Student: The target is the toxin CcdB from Burkholderiales, and the binder is an antibody Fv with a heavy and a light chain.
Target sequence: MARFDLYLNPNEDSRNSTPYVVDVQSDHVGSLPTRVVIPLRRSNLLGYTGAPSDLLPSFVIDGEDCFLDTPAMAAVPAGVLGKRIGSLGEFRGLIADARDRLFGGY
Starting antibody: VH: EVQLQESGPGLVKPSETLSLTCTVSGFSDDDYSTSWVRQPPGKGLEWLGVMSLTGRPSYNSVFKSRLTISKDNSKNQVSLKLSSVTAADTAVYYCARWRGIDDHGYYWGQGTLVTVSS VL: DIVLTQSPDSLAVSLGERATINCRASESLYKNRIIYLHWFQQKPGQPPKLLIYRASYRASGIPDRFSGSGSRTDFTLTISSLQAEDVAVYYCHQFRRAPWTFGGGTKVEIK

Modelled complex:
């Protein structure tokens, strides 16, 4: 498993609204028993428009608009992540900007 | 290598239900979404629907009232049912697999002809 | 639904000459540095084959004479020097938003 790997949300109860999680943990600490992940939620389930696009960037996954719910990042045990289903490595800049926006880096 | 095989009856009577199965074989460490696409003889490609990675189907609005796509993970199969068929539903039916977001691979089955005839 | 309009419907080109196929989408296929358009080649009696992915990248094993371009709604497939084995129908396909759709196809023949 590597940084920016994409997985199905391991919590089946929320998978309809939150289909995926993305691993955002540095590969330099890849031996830890946990991974820091950010949930990806279906955009069509939002109650509002106008969410900050630099904090909550959106992606097309499997033909659907999803957004990165950056404030909801969490550590999960590495063993609960199933098969890798893809990578968001092409979006590393957008993801990094979202984390920086969350933590006040600019 | 991932390989796709469509199976089902080649002849279906009008007003009945067309039923097809796509079976995936070979190594598959990465899950794919599975689409059903058809091609009437001498005509272009028509996308019918997709079984997404999450197990949620999405349908072409033209067909959604008659179309069901389902997945059986234990058999690594995706199935298509199209109800109330007419001669206009005669086509070669393909299953196709696509890796969602970083996808450089798009795999098609060989297709199976389904003829709707009384 | 996103409508893809291909032109021309058919095209006859002499061997070694350039063939150009256009695809226009009813809405932008661009989001976050990705263009959500593929080109497929279908030879008679065969399933479609991925030719160009994300508008401009050749799939594995595809010769250099095939190229794609476009950015938002207007896309072009170019065969720089047509060969006999390039006789096929070419389809654009969008995966930006479900339902996924295909263009009507462009039949390429030798003049």
């Amino acid at each position: 498993m590597a940084r920016f790997d994409l997985y199905l949300n391991p919590n089946e109860d929320s998978r309809n609204s939150t289909p995926y999680v993305v691993d955002v943990q540095s590969d330099h600490v890849g031996s830890l028993p946990t991974r820091v992940v950010i949930p990806l939620r279906r955009s069509n389930l939002l109650g509002y428009t106008g969410a900050p696009s630099d904090l909550l960037p959106s992606f097309v996954i499997d033909g659907e608009d999803c957004f990165l719910d950056t404030p909801a990042m969490a550590a999960v045990p590495a063993g609960v992540l199933g098969k890798r289903i893809g990578s968001l490595g092409e979006f590393r800049g957008l993801i990094a900007d979202a984390r920086d926006r969350l933590f006040g880096g600019y | 290598e991932v390989q796709l095989q469509e199976s089902g009856p080649g002849l279906v009577k009008p007003s009945e239900t067309l039923s097809l199965t796509c079976t995936v074989s070979g190594f598959s460490d990465d899950d794919y979404s599975t689409s059903w696409v058809r091609q009437p003889p001498g005509k272009g490609l028509e996308w019918l629907g997709v079984m997404s990675l999450t197990g949620r189907p999405s349908y072409n609005s033209v067909f959604k009232s008659r179309l069901t796509i389902s997945k059986d993970n234990s058999k690594n199969q995706v199935s298509l049912k199209l109800s109330s068929v007419t001669a206009a539903d005669t086509a070669v039916y393909y299953c196709a697999r696509w890796r969602g977001i970083d996808d450089h691979g798009y795999y098609w089955g060989q297709g199976t002809l389904v003829t709707v005839s009384s | 639904d996103i409508v893809l309009t291909q032109s021309p419907d058919s095209l006859a080109v002499s061997l070694g000459e350039r063939a150009t196929i256009n695809c226009r989408a009813s809405e932008s296929l661009y989001k976050n540095r990705i263009i959500y358009l593929h080109w497929f080649q279908q030879k008679p009696g065969q399933p479609p084959k991925l030719l160009i992915y994300r508008a401009s990248y050749r799939a594995s094993g595809i010769p250099d004479r095939f190229s794609g371009s476009g950015s938002r709604t207007d896309f072009t497939l170019t065969i720089s020097s047509l060969q006999a084995e390039d006789v096929a129908v070419y389809y654009c396909h969008q995966f930006r938003r479900a339902p996924w759709t295909f263009g009507g196809g462009t039949k390429v023949e030798i003049k």
Every structure and every effect we discuss comes from a structural model, so each is a likely but unverified prediction, not a measurement. Residues are numbered sequentially along each chain, and the parent sequence means the best design so far. In the first trial, is heavy L53F harmful or helpful to the complex with the target?

Tutor: Harmful, and by a large margin in the predictions. Heavy L53 sits in CDR-H2, where its backbone hydrogen-bonds to target D62 and its side chain packs against the same residue. With phenylalanine there, the model can't place the residue with confidence, so no new contacts can be read. A plausible inference is that the bulkier aromatic ring fits poorly in the space leucine fills. The parent sequence keeps L53.

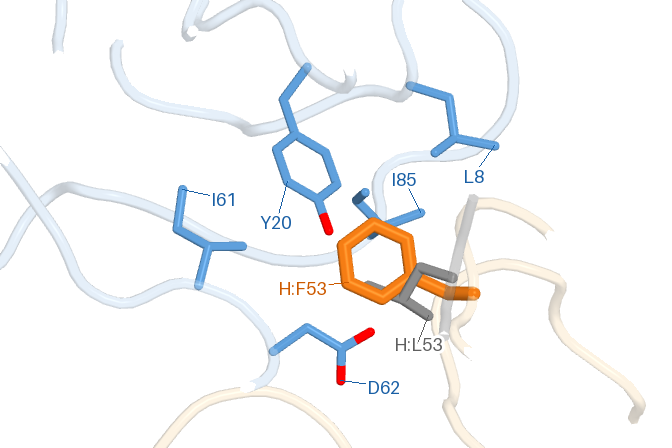
Close-up of heavy L53F laid onto the earlier design's pose, with the old side chain in gray, the new one in orange and target residues L8, Y20, I61, D62 and I85 in blue. Each close-up shows one of several predicted models, with close polar atoms joined by dashes; the text counts only contacts that most of the models share.

Student: The next trial moves to CDR-H3. Could I trouble you to assess whether heavy G100P turns this binder into a better or a worse binder?

Tutor: A better binder, as modelled. Glycine at heavy 100 has no side chain and makes only slight contact with target D62. Proline packs against D62 properly. The likely reason is simple: proline brings nonpolar surface where glycine has none. P100 joins the parent sequence.

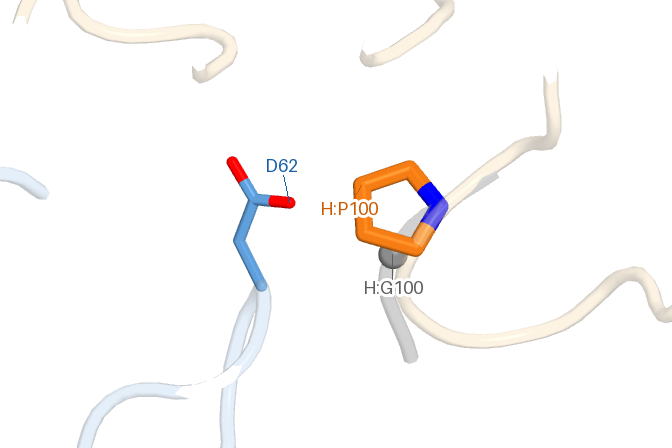
Close-up of heavy G100P beside target residue D62.

Student: Now two substitutions together, heavy D31S in CDR-H1 and light N32M in CDR-L1. When comparing with the parent sequence, could you kindly tell me if this version has improved binding to the target?

Tutor: No, predicted binding declines. Heavy D31 forms a salt bridge with target K83. Serine carries no charge, so that bridge goes, and S31 packs on target I85 instead. Light N32 hydrogen-bonds through its side chain to the backbone of target S58 and packs on F91 and L94. Methionine keeps only the L94 contact, and its side chain can't replace the amide's hydrogen bond. Since the two changes arrive together, the trial can't say how much each one costs. Neither is kept.

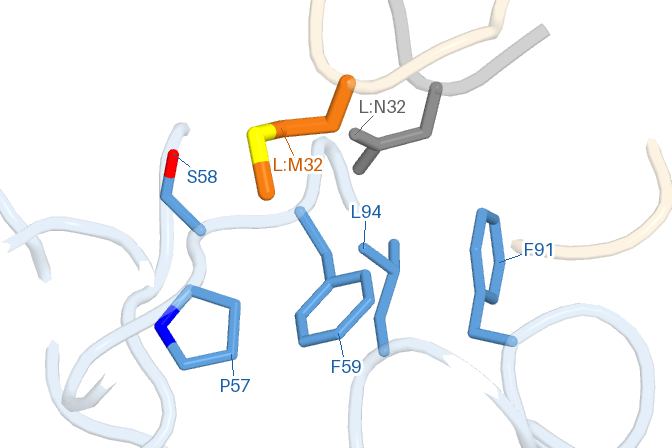
Close-up of light N32M with target residues P57, S58, F59, F91 and L94.

Student: Heavy S33 is also in CDR-H1. Does the S33T variant bind the target more tightly than the parent sequence does?

Tutor: No, it is expected to bind about as tightly. S33 hydrogen-bonds to target D62, while T33 only grazes it, and heavy P100 loses its packing on D62 as well. Those losses would suggest a penalty, yet the prediction shows none, and the contacts don't explain why. The parent sequence keeps serine.

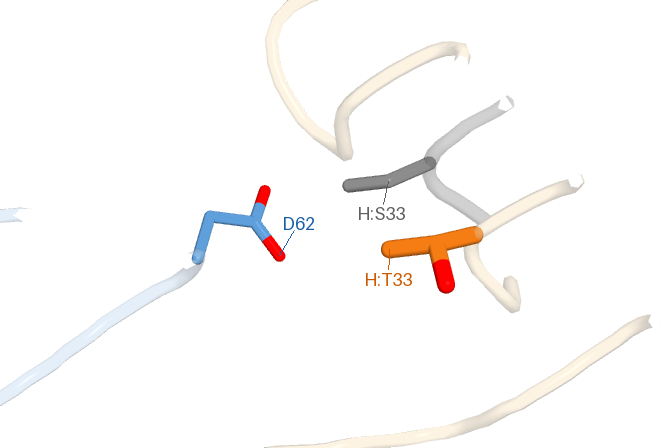
Close-up of heavy S33T beside target residue D62.

Student: Light K31I, in CDR-L1: keep or toss, binding-wise?

Tutor: Toss; computed binding worsens. K31 hydrogen-bonds to target S58 and packs along S58, F59 and V60. I31 has only faint contact with S58. The probable reason is that isoleucine's nonpolar side chain can't form a hydrogen bond. The neighbouring light N32 also loses its bond to the S58 backbone. New packing appears elsewhere, including heavy S52 on target D62, but it doesn't rescue the prediction. K31 stays.

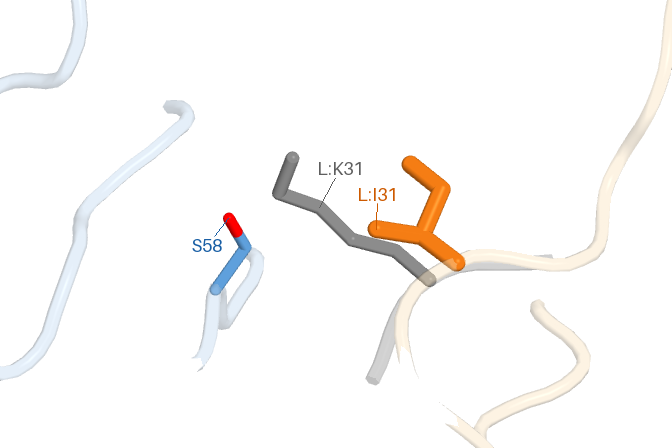
Close-up of light K31I, with the old binder laid onto the new pose, beside target residue S58.

Student: Another pair: heavy L53E in CDR-H2 and light R96S in CDR-L3. Is the combination harmful or helpful to the complex with the target?

Tutor: Harmful, and severely so in the model. In the parent sequence, the backbone of L53 hydrogen-bonds to target D62 and its side chain packs on I85. Light R96 packs on V60 and forms a salt bridge with D65. Neither replacement is placed confidently. The chemistry looks unfavorable on both sides, since glutamate brings a negative charge near acidic D62 and serine can't pair with D65, but the trial doesn't separate the two. Both substitutions are dropped.

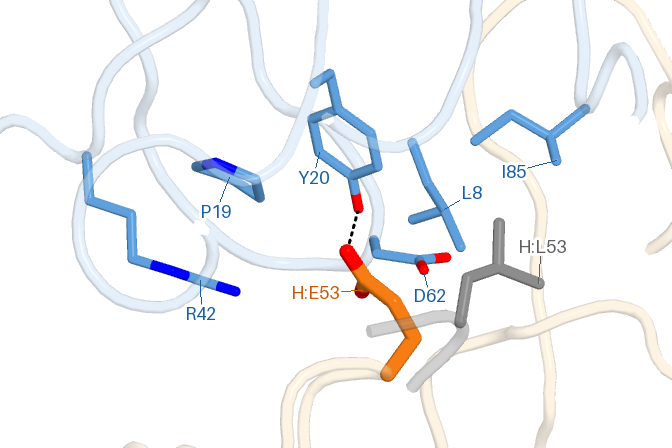
Close-up of heavy L53E with target residues L8, P19, Y20, R42, D62 and I85.

Student: Back in CDR-H3, could I trouble you to assess whether heavy I101F turns this binder into a better or a worse binder?

Tutor: A much worse binder, by prediction. I101 packs on target L6, I61 and L88. F101 holds on to L88 and reaches F91, but gives up L6 and I61. Heavy P100 shifts its packing from D62 to I61, and light K31 loses its packing on S58 and V60. The ring is probably too large for this spot. Isoleucine remains.

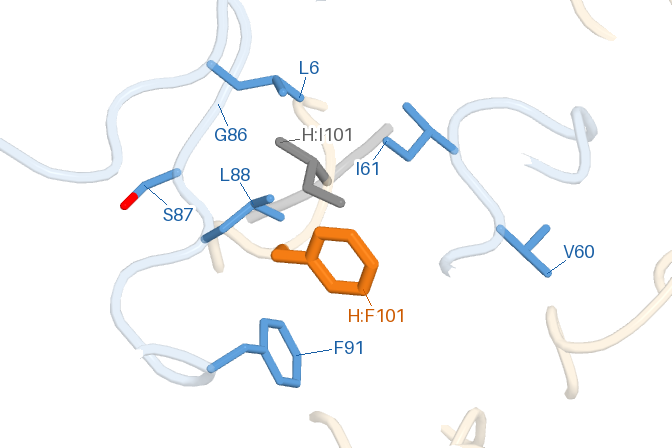
Close-up of heavy I101F with target residues L6, V60, I61, G86, S87, L88 and F91.

Student: Heavy S52 is in CDR-H2. When comparing with the parent sequence, could you kindly tell me if the S52R version has improved binding to the target?

Tutor: Yes, binding is predicted to improve. S52 has only marginal contact with target D62. The side chain of R52 hydrogen-bonds to the backbone of D62 and packs against that residue, and a backbone-to-backbone hydrogen bond appears between heavy P100 and D62. A long, positively charged side chain plausibly suits an acidic neighbour. R52 is carried forward beside P100.

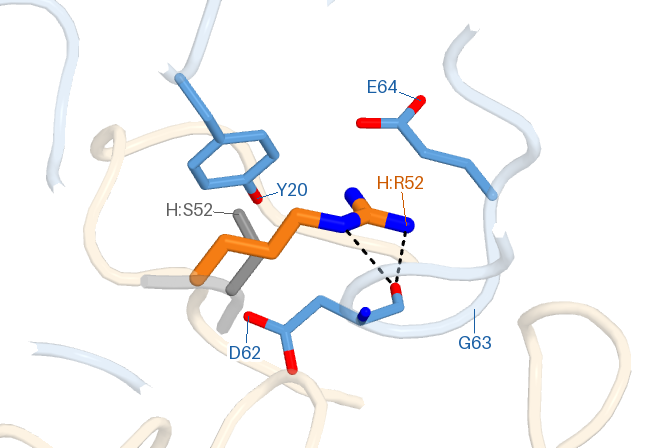
Close-up of heavy S52R with target residues Y20, D62, G63 and E64.

Student: Does the heavy D29Y variant, in CDR-H1, bind the target more tightly than the parent sequence does?

Tutor: No, just about as tightly, according to the model. D29 lightly touches target K83 and R84, and Y29 lightly touches K83 alone. With so little contact before or after, there is probably little to gain or lose here. D29 stays.

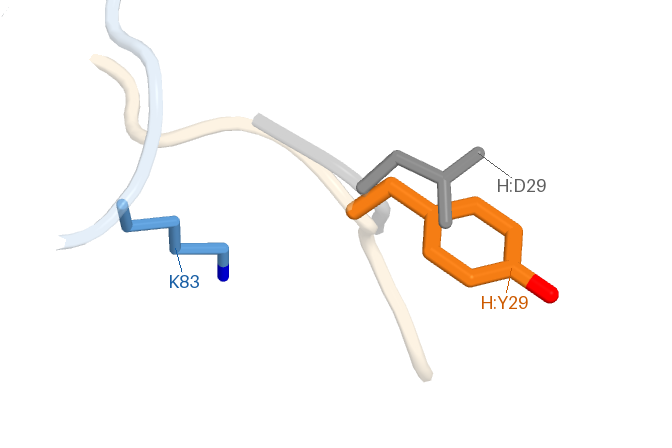
Close-up of heavy D29Y beside target residue K83.

Student: Heavy I101L together with light K31H: keep or toss, binding-wise?

Tutor: Toss; binding is expected to worsen. L101 still packs on target L6 and L88, gaining I61 and losing G86. H31 keeps the hydrogen bond to S58 and the packing on V60, but the salt bridge K31 makes with D65 is gone. Light N32 also loses its packing on F91, and light A98 its packing on G63. The pair alone doesn't reveal which change is responsible. Both original residues remain.

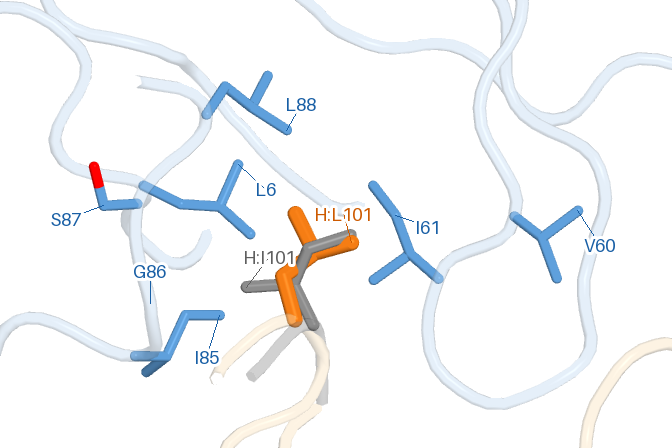
Close-up of heavy I101L with target residues L6, V60, I61, I85, G86, S87 and L88.

Student: Two changes in CDR-L3 next, light R96I and light W100R. Is this pair harmful or helpful to the complex with the target?

Tutor: Harmful, in the predictions. R96 packs on target V60 and forms a salt bridge with D65, whereas I96 merely brushes V60. W100 packs on D62 and G63, whereas R100 has only slight contact with D62. Isoleucine has no charge to offer D65, and arginine lacks tryptophan's broad aromatic surface, but the individual costs can't be told apart. Contacts also disappear at heavy D31 and light K31. The parent sequence is unchanged.

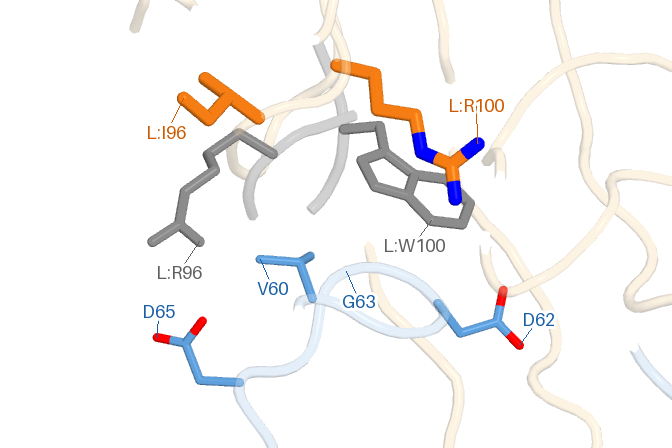
Close-up of light R96I and W100R with target residues V60, D62, G63 and D65.

Student: Light Y36 is in CDR-L1. Could I trouble you to assess whether Y36F turns this binder into a better or a worse binder?

Tutor: A far worse binder, as computed. That is surprising, because F36 still packs on target V60 much as Y36 does, and the substitution removes only a hydroxyl. Light K31 loses its salt bridge with D65, but the contacts don't convincingly account for so large a drop. Tyrosine stays.

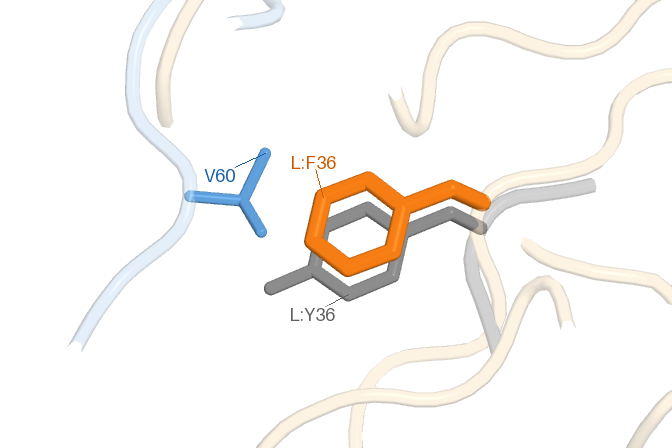
Close-up of light Y36F beside target residue V60.

Student: Now heavy I101L on its own. When comparing with the parent sequence, could you kindly tell me if it has improved binding to the target?

Tutor: No, predicted binding is on a par. L101 keeps the packing on target L6, G86 and L88, and adds I61 and S87. Leucine and isoleucine are nonpolar and equal in size, which probably explains the tolerance. Light K31 loses its salt bridge with D65 here too, with no visible penalty, so that loss alone is a poor explanation for the Y36F result. The parent sequence keeps I101.

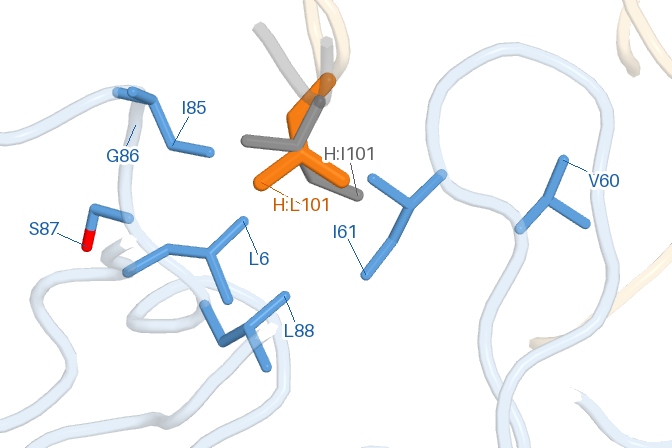
Close-up of heavy I101L, tested alone, with target residues L6, V60, I61, I85, G86, S87 and L88.

Student: Does the light Y36S variant bind the target more tightly than the parent sequence does?

Tutor: No, less tightly, the model suggests. Y36 packs on target V60, and S36 hardly reaches it, presumably because serine is so much smaller. Heavy R52 gains packing on E64 and heavy W98 a hydrogen bond to D62. Against that, heavy D31 loses its salt bridge with K83, heavy P100 its backbone bond with D62, and light K31 its hydrogen bond to S58. Y36 remains.

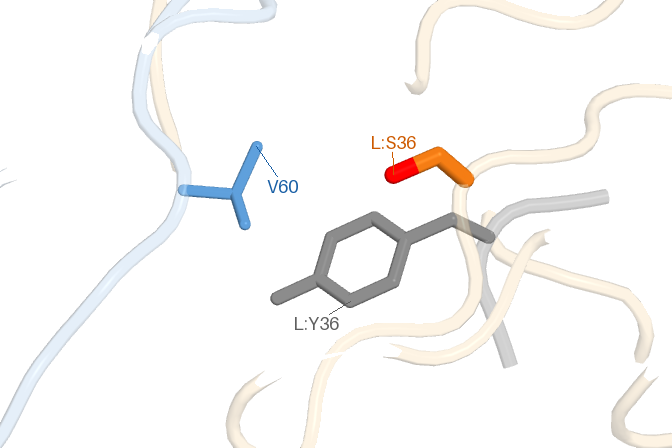
Close-up of light Y36S beside target residue V60.

Student: Heavy D31G and light W100F, made together: keep or toss, binding-wise?

Tutor: Keep; binding is predicted to improve. D31 gives up its salt bridge and packing with target K83 and a backbone bond with R84, and G31 only skims I85. Light F100 still packs on D62 and G63 as W100 does, so an aromatic ring is retained. Elsewhere, the backbone of heavy L53 hydrogen-bonds to D62, and heavy D102 forms a salt bridge with R84 and packs on G86. These gains may outweigh the losses, though the trial can't divide the credit between the two substitutions. Both G31 and F100 enter the parent sequence.

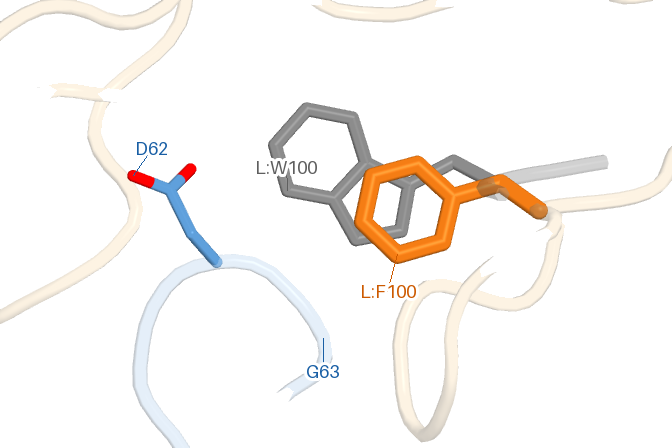
Close-up of light W100F with target residues D62 and G63.

Student: With that parent sequence, is light K31H harmful or helpful to the complex with the target?

Tutor: Neither; it is modelled as roughly neutral. H31 keeps the hydrogen bond to target S58, adds one to the S58 backbone, and packs on S58, F59 and V60. Histidine is polar and can hydrogen-bond, which likely lets it stand in for lysine where isoleucine can't. K31 is retained.

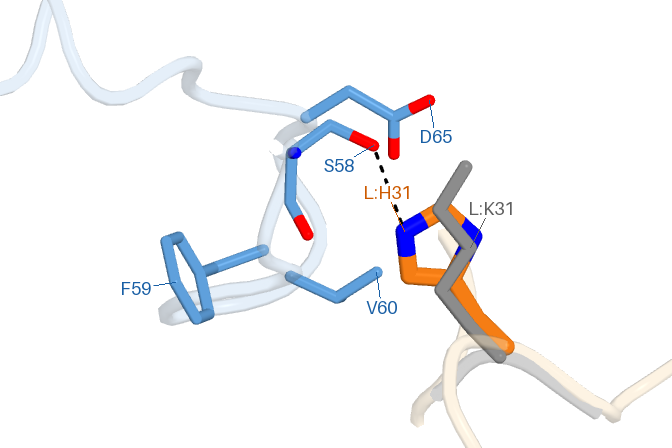
Close-up of light K31H with target residues S58, F59, V60 and D65.

Student: Could I trouble you to assess whether heavy L53S turns this binder into a better or a worse binder?

Tutor: A worse binder, by prediction. The L53 backbone bond to target D62 disappears, and the packing on I85 shrinks to faint contacts with L8, D62 and I85. Serine probably offers too little nonpolar surface. Heavy D102 also loses its hydrogen bond to the S87 backbone. New hydrogen bonds from heavy W98 to D62 and from light Y36 to the V60 backbone don't make up for this in the prediction. L53 stays.

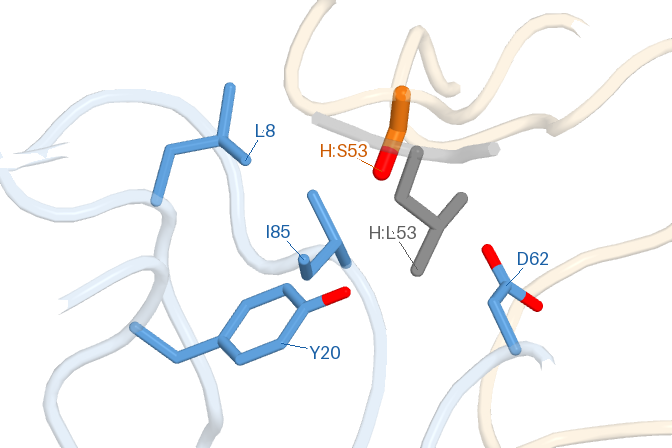
Close-up of heavy L53S with target residues L8, Y20, D62 and I85.

Student: That was the last trial. Which design comes out on top?

Tutor: The one carrying heavy G100P, S52R and D31G with light W100F. It is predicted to bind far better than the starting antibody.
Final antibody: VH: EVQLQESGPGLVKPSETLSLTCTVSGFSDDGYSTSWVRQPPGKGLEWLGVMRLTGRPSYNSVFKSRLTISKDNSKNQVSLKLSSVTAADTAVYYCARWRPIDDHGYYWGQGTLVTVSS VL: DIVLTQSPDSLAVSLGERATINCRASESLYKNRIIYLHWFQQKPGQPPKLLIYRASYRASGIPDRFSGSGSRTDFTLTISSLQAEDVAVYYCHQFRRAPFTFGGGTKVEIK

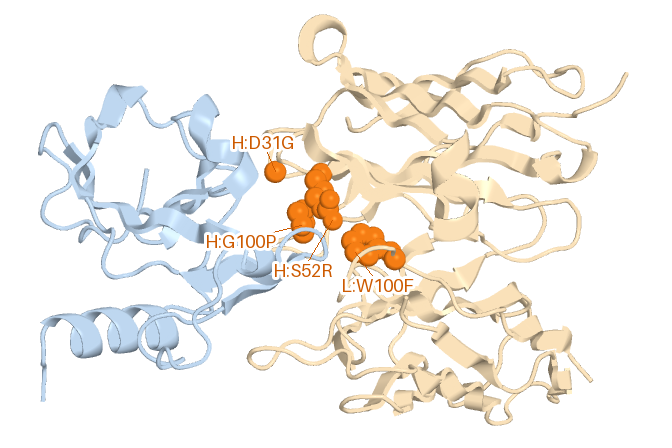
The whole final complex, with the target in pale blue, the binder in pale orange and the side chains that differ from the start as orange spheres.

Student: So what does this target want from a binder?

Tutor: The predictions favor a heavy chain gathered around target D62. Arginine at heavy 52 and proline at heavy 100 each help when tested alone. Heavy 53 wants leucine: phenylalanine and serine both hurt, and glutamate fails in a pair. Heavy 101 wants a mid-sized nonpolar side chain, either isoleucine or leucine, and not phenylalanine.

On the light chain, position 31 wants a polar residue that can hydrogen-bond to S58. Lysine and histidine are comparable when swapped alone, although histidine combined with heavy I101L does worse. Light 36 wants tyrosine, even though the contacts don't show why phenylalanine fails so badly. Light 100 seems to suit an aromatic ring, and light R96 seems worth keeping for its salt bridge with D65, but both lessons rest on paired changes. So does the case for keeping light N32.

Heavy 29 and 33 tolerate the swaps tried. The salt bridge from heavy D31 to K83 looks dispensable, since the best design lacks it. What to avoid, then, is extra bulk at heavy 53 or 101, lost nonpolar surface at heavy 53 or light 36, and a purely nonpolar side chain at light 31.